Side-chain swaps in a minibinder against an ESAT-6-like protein

The target is an ESAT-6-like protein from an Anaerolineales bacterium.

Target sequence: MADLLEADYDILEQVSRRFSQQSDEIQQTLQNIRHRMDRLQNSWEGRGSKAFFAEMENEVVPAIHRLRHALDDAGTVTKKVAETLNQAEEEAGNSFQVV

Starting binder sequence: DKLEEIEEELEKIVENFKKLLKLTEKILDILKALKDFVKKKAKKSDSDDDLKDLIKKLDDISDKIEPAAGSAHKEIFDRIEKIAKIVKEDEKFQ

This is the structural model for those sequences.
Amino acid sequence: MADLLEADYDILEQVSRRFSQQSDEIQQTLQNIRHRMDRLQNSWEGRGSKAFFAEMENEVVPAIHRLRHALDDAGTVTKKVAETLNQAEEEAGNSFQVV
Amino acid sequence: DKLEEIEEELEKIVENFKKLLKLTEKILDILKALKDFVKKKAKKSDSDDDLKDLIKKLDDISDKIEPAAGSAHKEIFDRIEKIAKIVKEDEKFQ
């Protein structure tokens, strides 16, 4: 019924907002990590420092970027689900309960 | 004293990666709930081909997230711990 589809749309909007909230928290966490790396890079020398920054730049930061990209894709799919369900509702309701 | 400060910054980085692990678990839970929701709708709708394509995309996204999160979190913990030992060894010789 129209009320159930409206509740489904509200649920999908909440899911999309949760994905956006998680993306923001990941970005803030990455910024915190980069800030700590900058402080270390200015004050920490030696074998440990070189090994740490090599690992962070070559392995860790790229993995975080892949996580963010996949999360952005999840948000896009959530919006597409909502659009697909809404278009099906509009087509079903055009002769009956449009607008 | 300065090596202590470096260890504290490294510990803060470890705490941030612990947070990433928790966020990844929440993201996978949300994806599972979304997949279940879309599967339920696809069984009741004649538009099920479009919804089945979206379910496949959600599966692909889940498969990408689990390895990426594992690489970021486990390797970071192991490597930071190894580096912290090297820092302590350098302190003893200075």

All structures and effects on binding described here are computed predictions, and none has been measured at the bench.

1. The first mutant carries K41R in binder helix 1, where the lysine forms a salt bridge with target D8 and rests against it and L85. The calculation is indifferent, so the starting sequence remains the working design. Arginine keeps the bridge but loses the packing, while binder L34, F37 and I80 gain contacts with target F19, I11 and M56, respectively. Either positive side chain appears to serve.

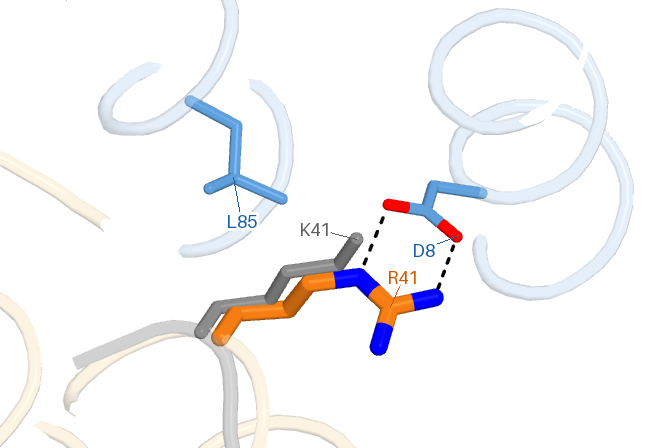
K41R beside target D8 and L85, with the old side chain gray, the new one orange and target residues blue. Throughout, dashed lines are the polar contacts of just the one model drawn; the text counts only contacts that most of the models share.

2. D90E lengthens an acidic residue in binder helix 3 that has no lasting contact with the target. The swap is neither favored nor disfavored and is set aside. Glutamate finds no partner either, which probably explains the neutral result.

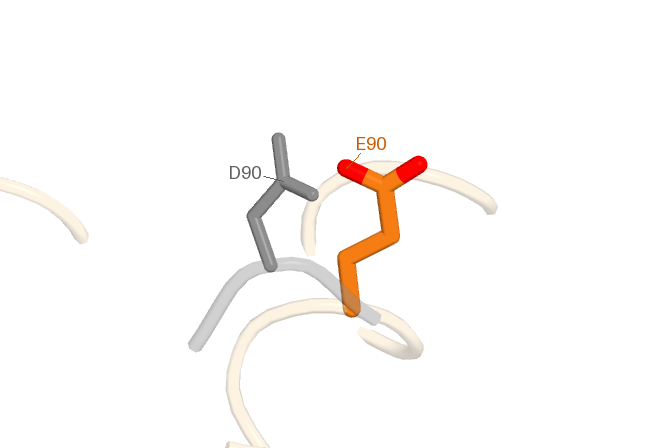
D90E, with the old binder laid onto the new pose and no target residue near enough to draw.

3. In helix 1, K12R replaces a lysine lying against the similarly charged target R36. The calculation has no preference, and lysine stays. Arginine makes the same contact with the same charge, so any repulsion presumably persists.

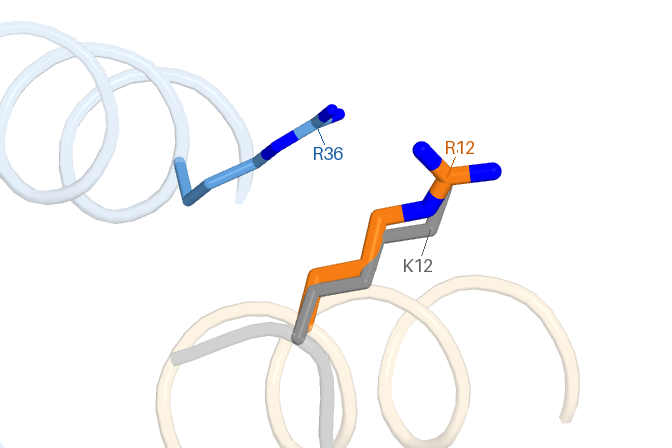
K12R next to target R36.

4. L54E puts an acid in helix 2, where leucine meets target V77, K80 and V81. This mutant comes out level with the working design and is not kept. Glutamate retains those neighbors, perhaps because its methylene groups can still pack while the target lysine offsets its charge. Binder L34 and L51 gain target F19 and V81, respectively, and binder F37 loses target L85.

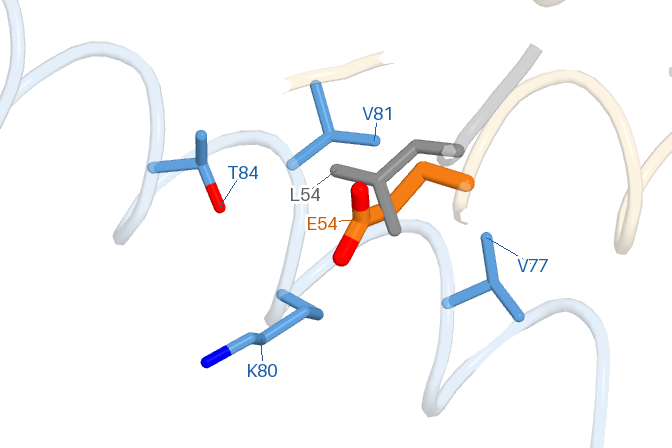
L54E among target V77, K80, V81 and T84.

5. I83L moves a branch in a helix 3 side chain that sits against target W44 and F52. Predicted binding is essentially unchanged, and isoleucine stays. Leucine reaches both rings, suggesting that this aromatic patch accepts either aliphatic shape.

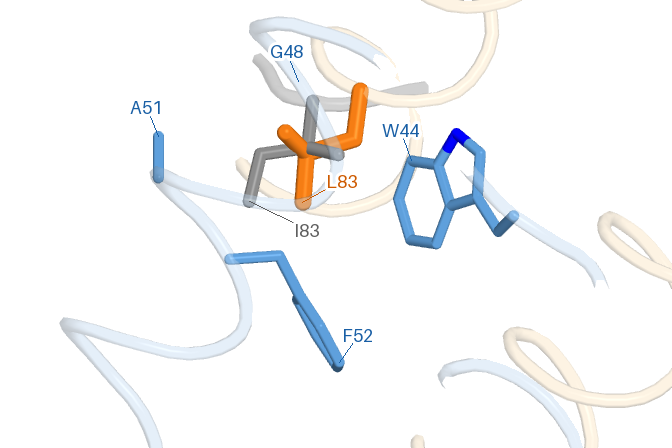
I83L with target W44, G48, A51 and F52.

6. L20S places serine in helix 1, where leucine nestles among target I26, T29 and I64. The swap is disfavored by the calculation and dropped. Serine only grazes target I26 and L67. A short, polar side chain probably leaves this largely hydrophobic space between the target helices poorly filled.

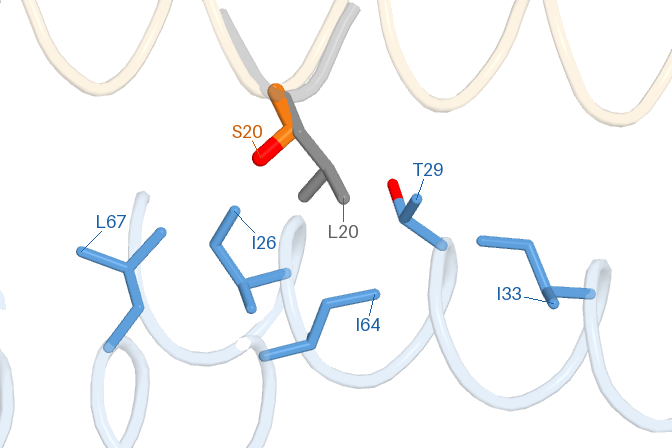
L20S with target I26, T29, I33, I64 and L67.

7. L51K introduces a charge in helix 2, at a leucine that covers target T84 and L85. The calculation disfavors this mutant, so leucine stays. Lysine makes only a glancing contact with target L85, although binder T24 now meets target L67. The likely cost is the loss of nonpolar cover, since lysine's charged tip prefers water.

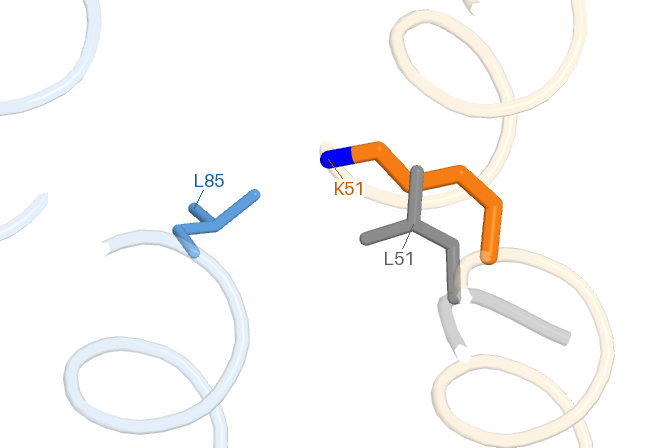
L51K near target L85, with the old binder laid onto the new pose.

8. I27A shortens a helix 1 residue that presses against target Q22 and L71. Favored by the calculation, the mutant becomes the working design. Alanine merely brushes target F19, Q22 and L71, so the contacts alone do not explain the gain. One possibility is that less bulk lets the helices settle together more comfortably.

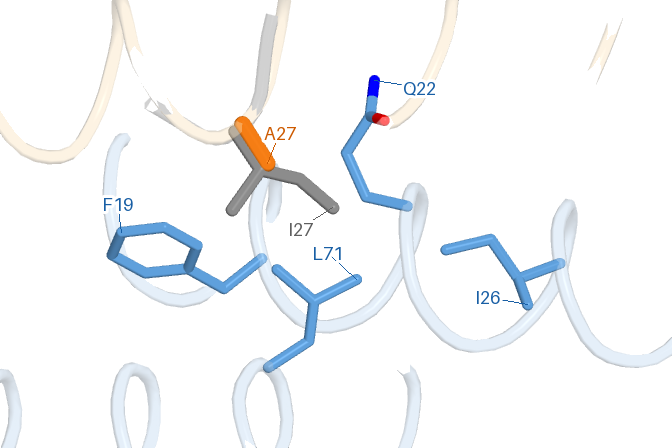
I27A with target F19, Q22, I26 and L71.

9. K40R, made on the I27A background, alters a helix 1 lysine with no regular target partner. The calculation rates it about equal, and it is left out. Arginine is likewise unengaged, and the contact between binder F17 and target I33 lapses without evident cost.

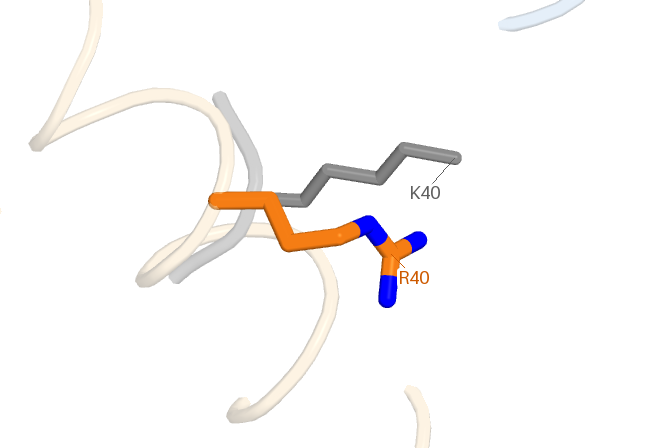
K40R, with no target residue near enough to draw.

10. L23I changes the branching of a helix 1 residue lying along target E25 and I26. The calculation favors the swap, which joins I27A in the working design. Isoleucine keeps both neighbors and adds target Q22. Branching closer to the backbone may fit better beside the alanine now one turn away.

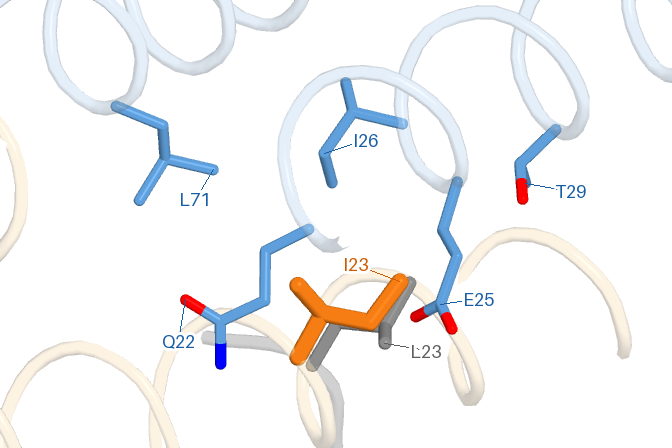
L23I with target Q22, E25, I26, T29 and L71.

11. D50L replaces a helix 2 aspartate that just reaches target T84. No preference emerges, and aspartate stays. Leucine sits more fully against that threonine, but extra contact at the edge of the interface seems to be worth little.

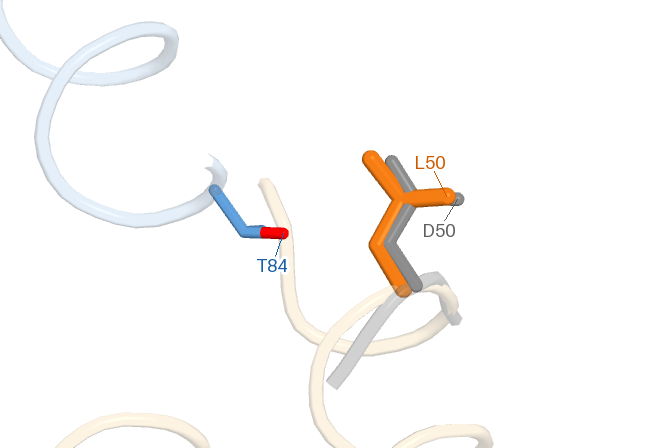
D50L beside target T84.

12. I6M/K64R alters a helix 1 isoleucine touching target L40 and W44, and a helix 2 lysine skimming target A70 and D73. The pair is neutral in the calculation and is not adopted. Methionine adds target S43, while arginine leans on target A70 and forms a salt bridge with D73. Losses elsewhere may offset this: binder L10 leaves target W44 and F52, binder I13 leaves target F52, and binder E75 approaches the like-charged target E55.

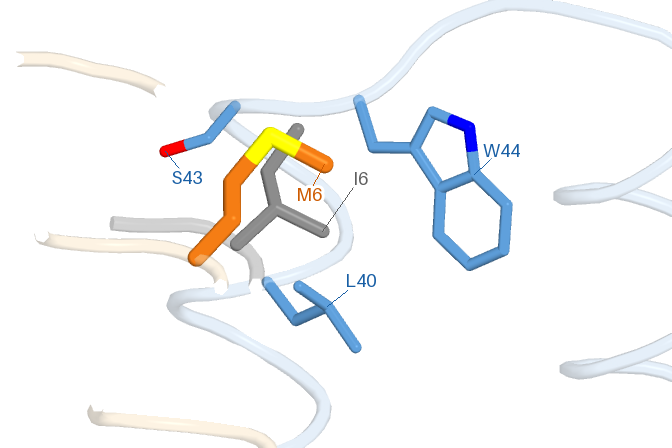
I6M with target L40, S43 and W44.

13. K26G removes a helix 1 side chain in faint contact with target Q22. The prediction hardly moves, and lysine stays. Glycine is just as marginally in touch, suggesting that this side chain contributes little. Glycine's usual tendency to weaken helices brings no evident penalty here.

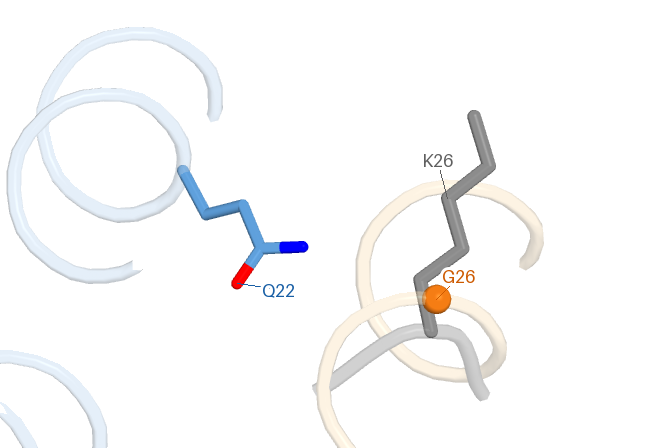
K26G near target Q22.

14. I30S exchanges a helix 1 isoleucine that lies against target R18 and F19. The mutant is neither favored nor disfavored, leaving the working design as it is. Serine gives up the arginine contact but still meets the phenylalanine, which may be all this position requires.

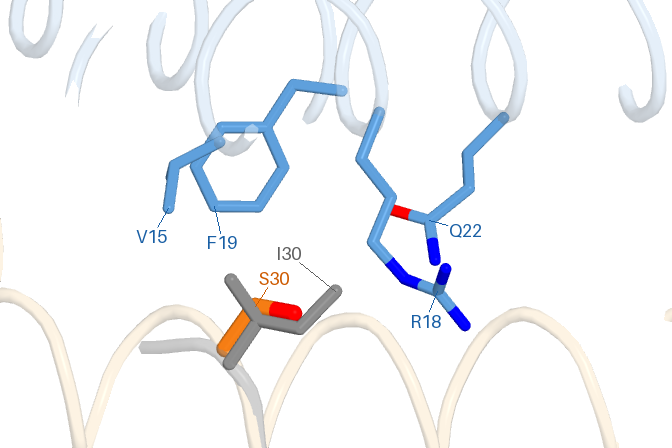
I30S with target V15, R18, F19 and Q22.

15. E9N neutralizes a helix 1 glutamate that forms salt bridges with target R36 and R39 and rests on R39 and L40. The calculation finds little difference, and glutamate stays. Asparagine hydrogen-bonds to target R36 and touches both it and L40. Binder K12 no longer holds its charge near that arginine, which may help compensate for the missing bridges. Binder I80 and I83 lose target F52 and W44, respectively.

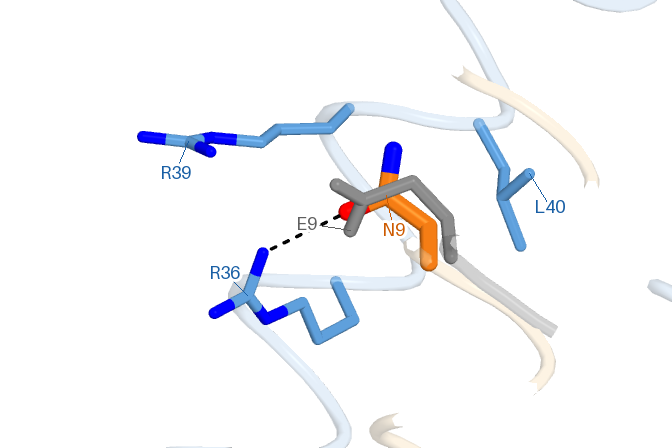
E9N with target R36, R39 and L40.

16. A69G/R79M changes a loop alanine without a stable target contact and a helix 3 arginine that lies against target E55 in a salt bridge. This mutant is favored by the calculation, and both swaps enter the working design. Glycine remains unengaged, whereas methionine spans target F52, E55, M56 and V60. Binder T24 and A72 gain target L67 and A63, respectively, and binder E75 nears the acidic target E59. Binder I13, I61 and I76 lose target F52, V77 and V60, respectively. Methionine's fit to a mostly nonpolar patch is a plausible cause, but a more flexible loop could also matter, and neither swap is tested alone.

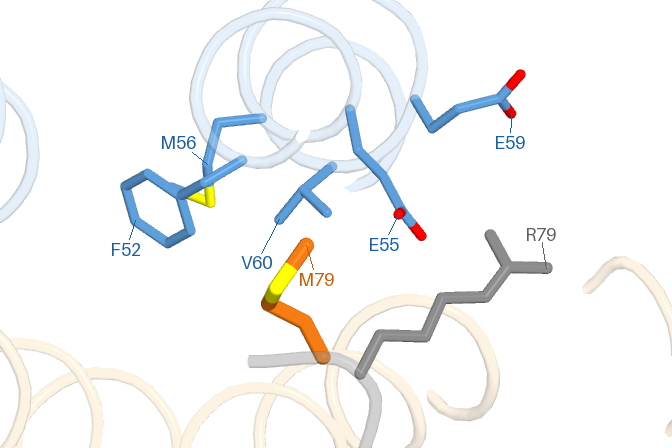
R79M with target F52, E55, M56, E59 and V60.

17. E75K/I76L alters neighbors in helix 3: the glutamate touches target A63 and sits near target E59, and the isoleucine meets target I64. The calculation is indifferent, and neither swap is kept. Lysine forms a salt bridge with target E59, leucine retains target I64, and binder N16 gains target N32. The new charge pair may be too exposed to water to add much.

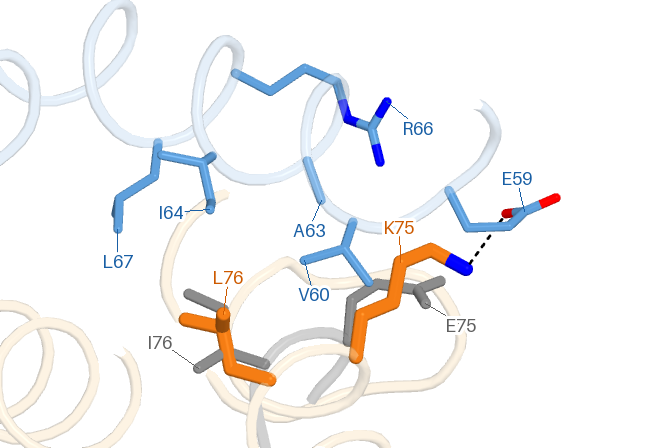
E75K/I76L with target E59, V60, A63, I64, R66 and L67.

18. I30V trims the helix 1 isoleucine adjoining target R18 and F19. Predicted binding stays about the same, and isoleucine is retained. Valine keeps both partners and adds target V15. Together with the serine mutant, this suggests a position tolerant of smaller side chains.

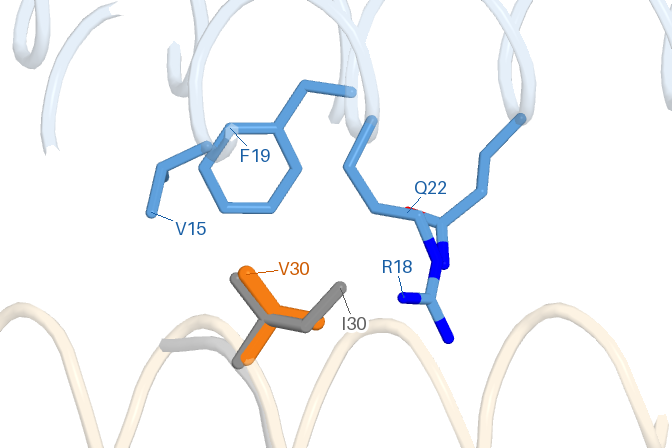
I30V with target V15, R18, F19 and Q22.

19. S45N replaces a loop serine that lightly contacts target A88. The calculation leans neither way, and serine stays. Asparagine has no persistent target partner, so the original contact probably matters little.

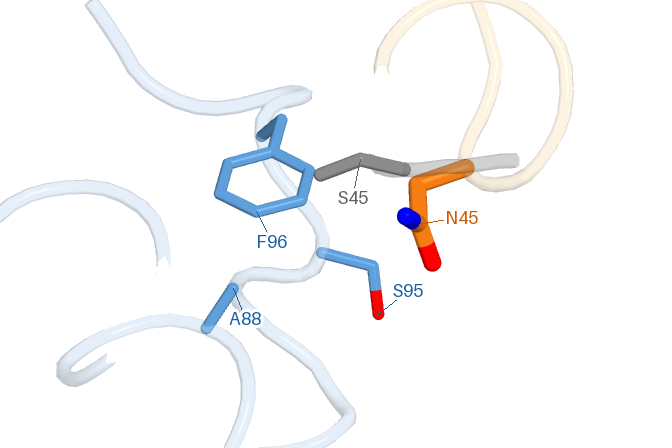
S45N with target A88, S95 and F96.

The best design overall carries L23I/I27A/A69G/R79M and is strongly favored by the calculation over the starting binder, with a confidently predicted interface.

Final binder sequence: DKLEEIEEELEKIVENFKKLLKITEKALDILKALKDFVKKKAKKSDSDDDLKDLIKKLDDISDKIEPAGGSAHKEIFDMIEKIAKIVKEDEKFQ

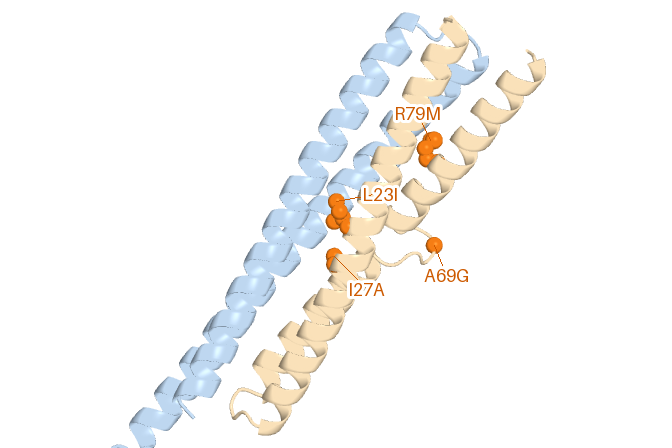
The final complex, with the target pale blue, the binder pale orange and the side chains that differ from the start as orange spheres.

The predictions favor a binder that covers this target's long hydrophobic face with nonpolar side chains of suitable size. The clearest cases are leucine at binder position 20, against target I26, T29 and I64, and leucine at 51, against target T84 and L85. Near target Q22, shape seems to count for more than bulk, with alanine preferred at binder position 27 and isoleucine at 23. Methionine at binder position 79, over target F52, M56 and V60, is favored in combination with glycine at 69. Binder L10, F17, F37 and I61 also line the modelled interface, although no mutant tests them.

The swaps to avoid are serine at binder position 20 and lysine at 51. Polarity is not penalized everywhere, since position 30 accepts serine and 54 accepts glutamate. Exchanging like charges brings no predicted gain, nor do the mutants that add salt bridges to target D73 or E59. On this surface, the predictions favor well-fitted nonpolar packing over additional charge pairs.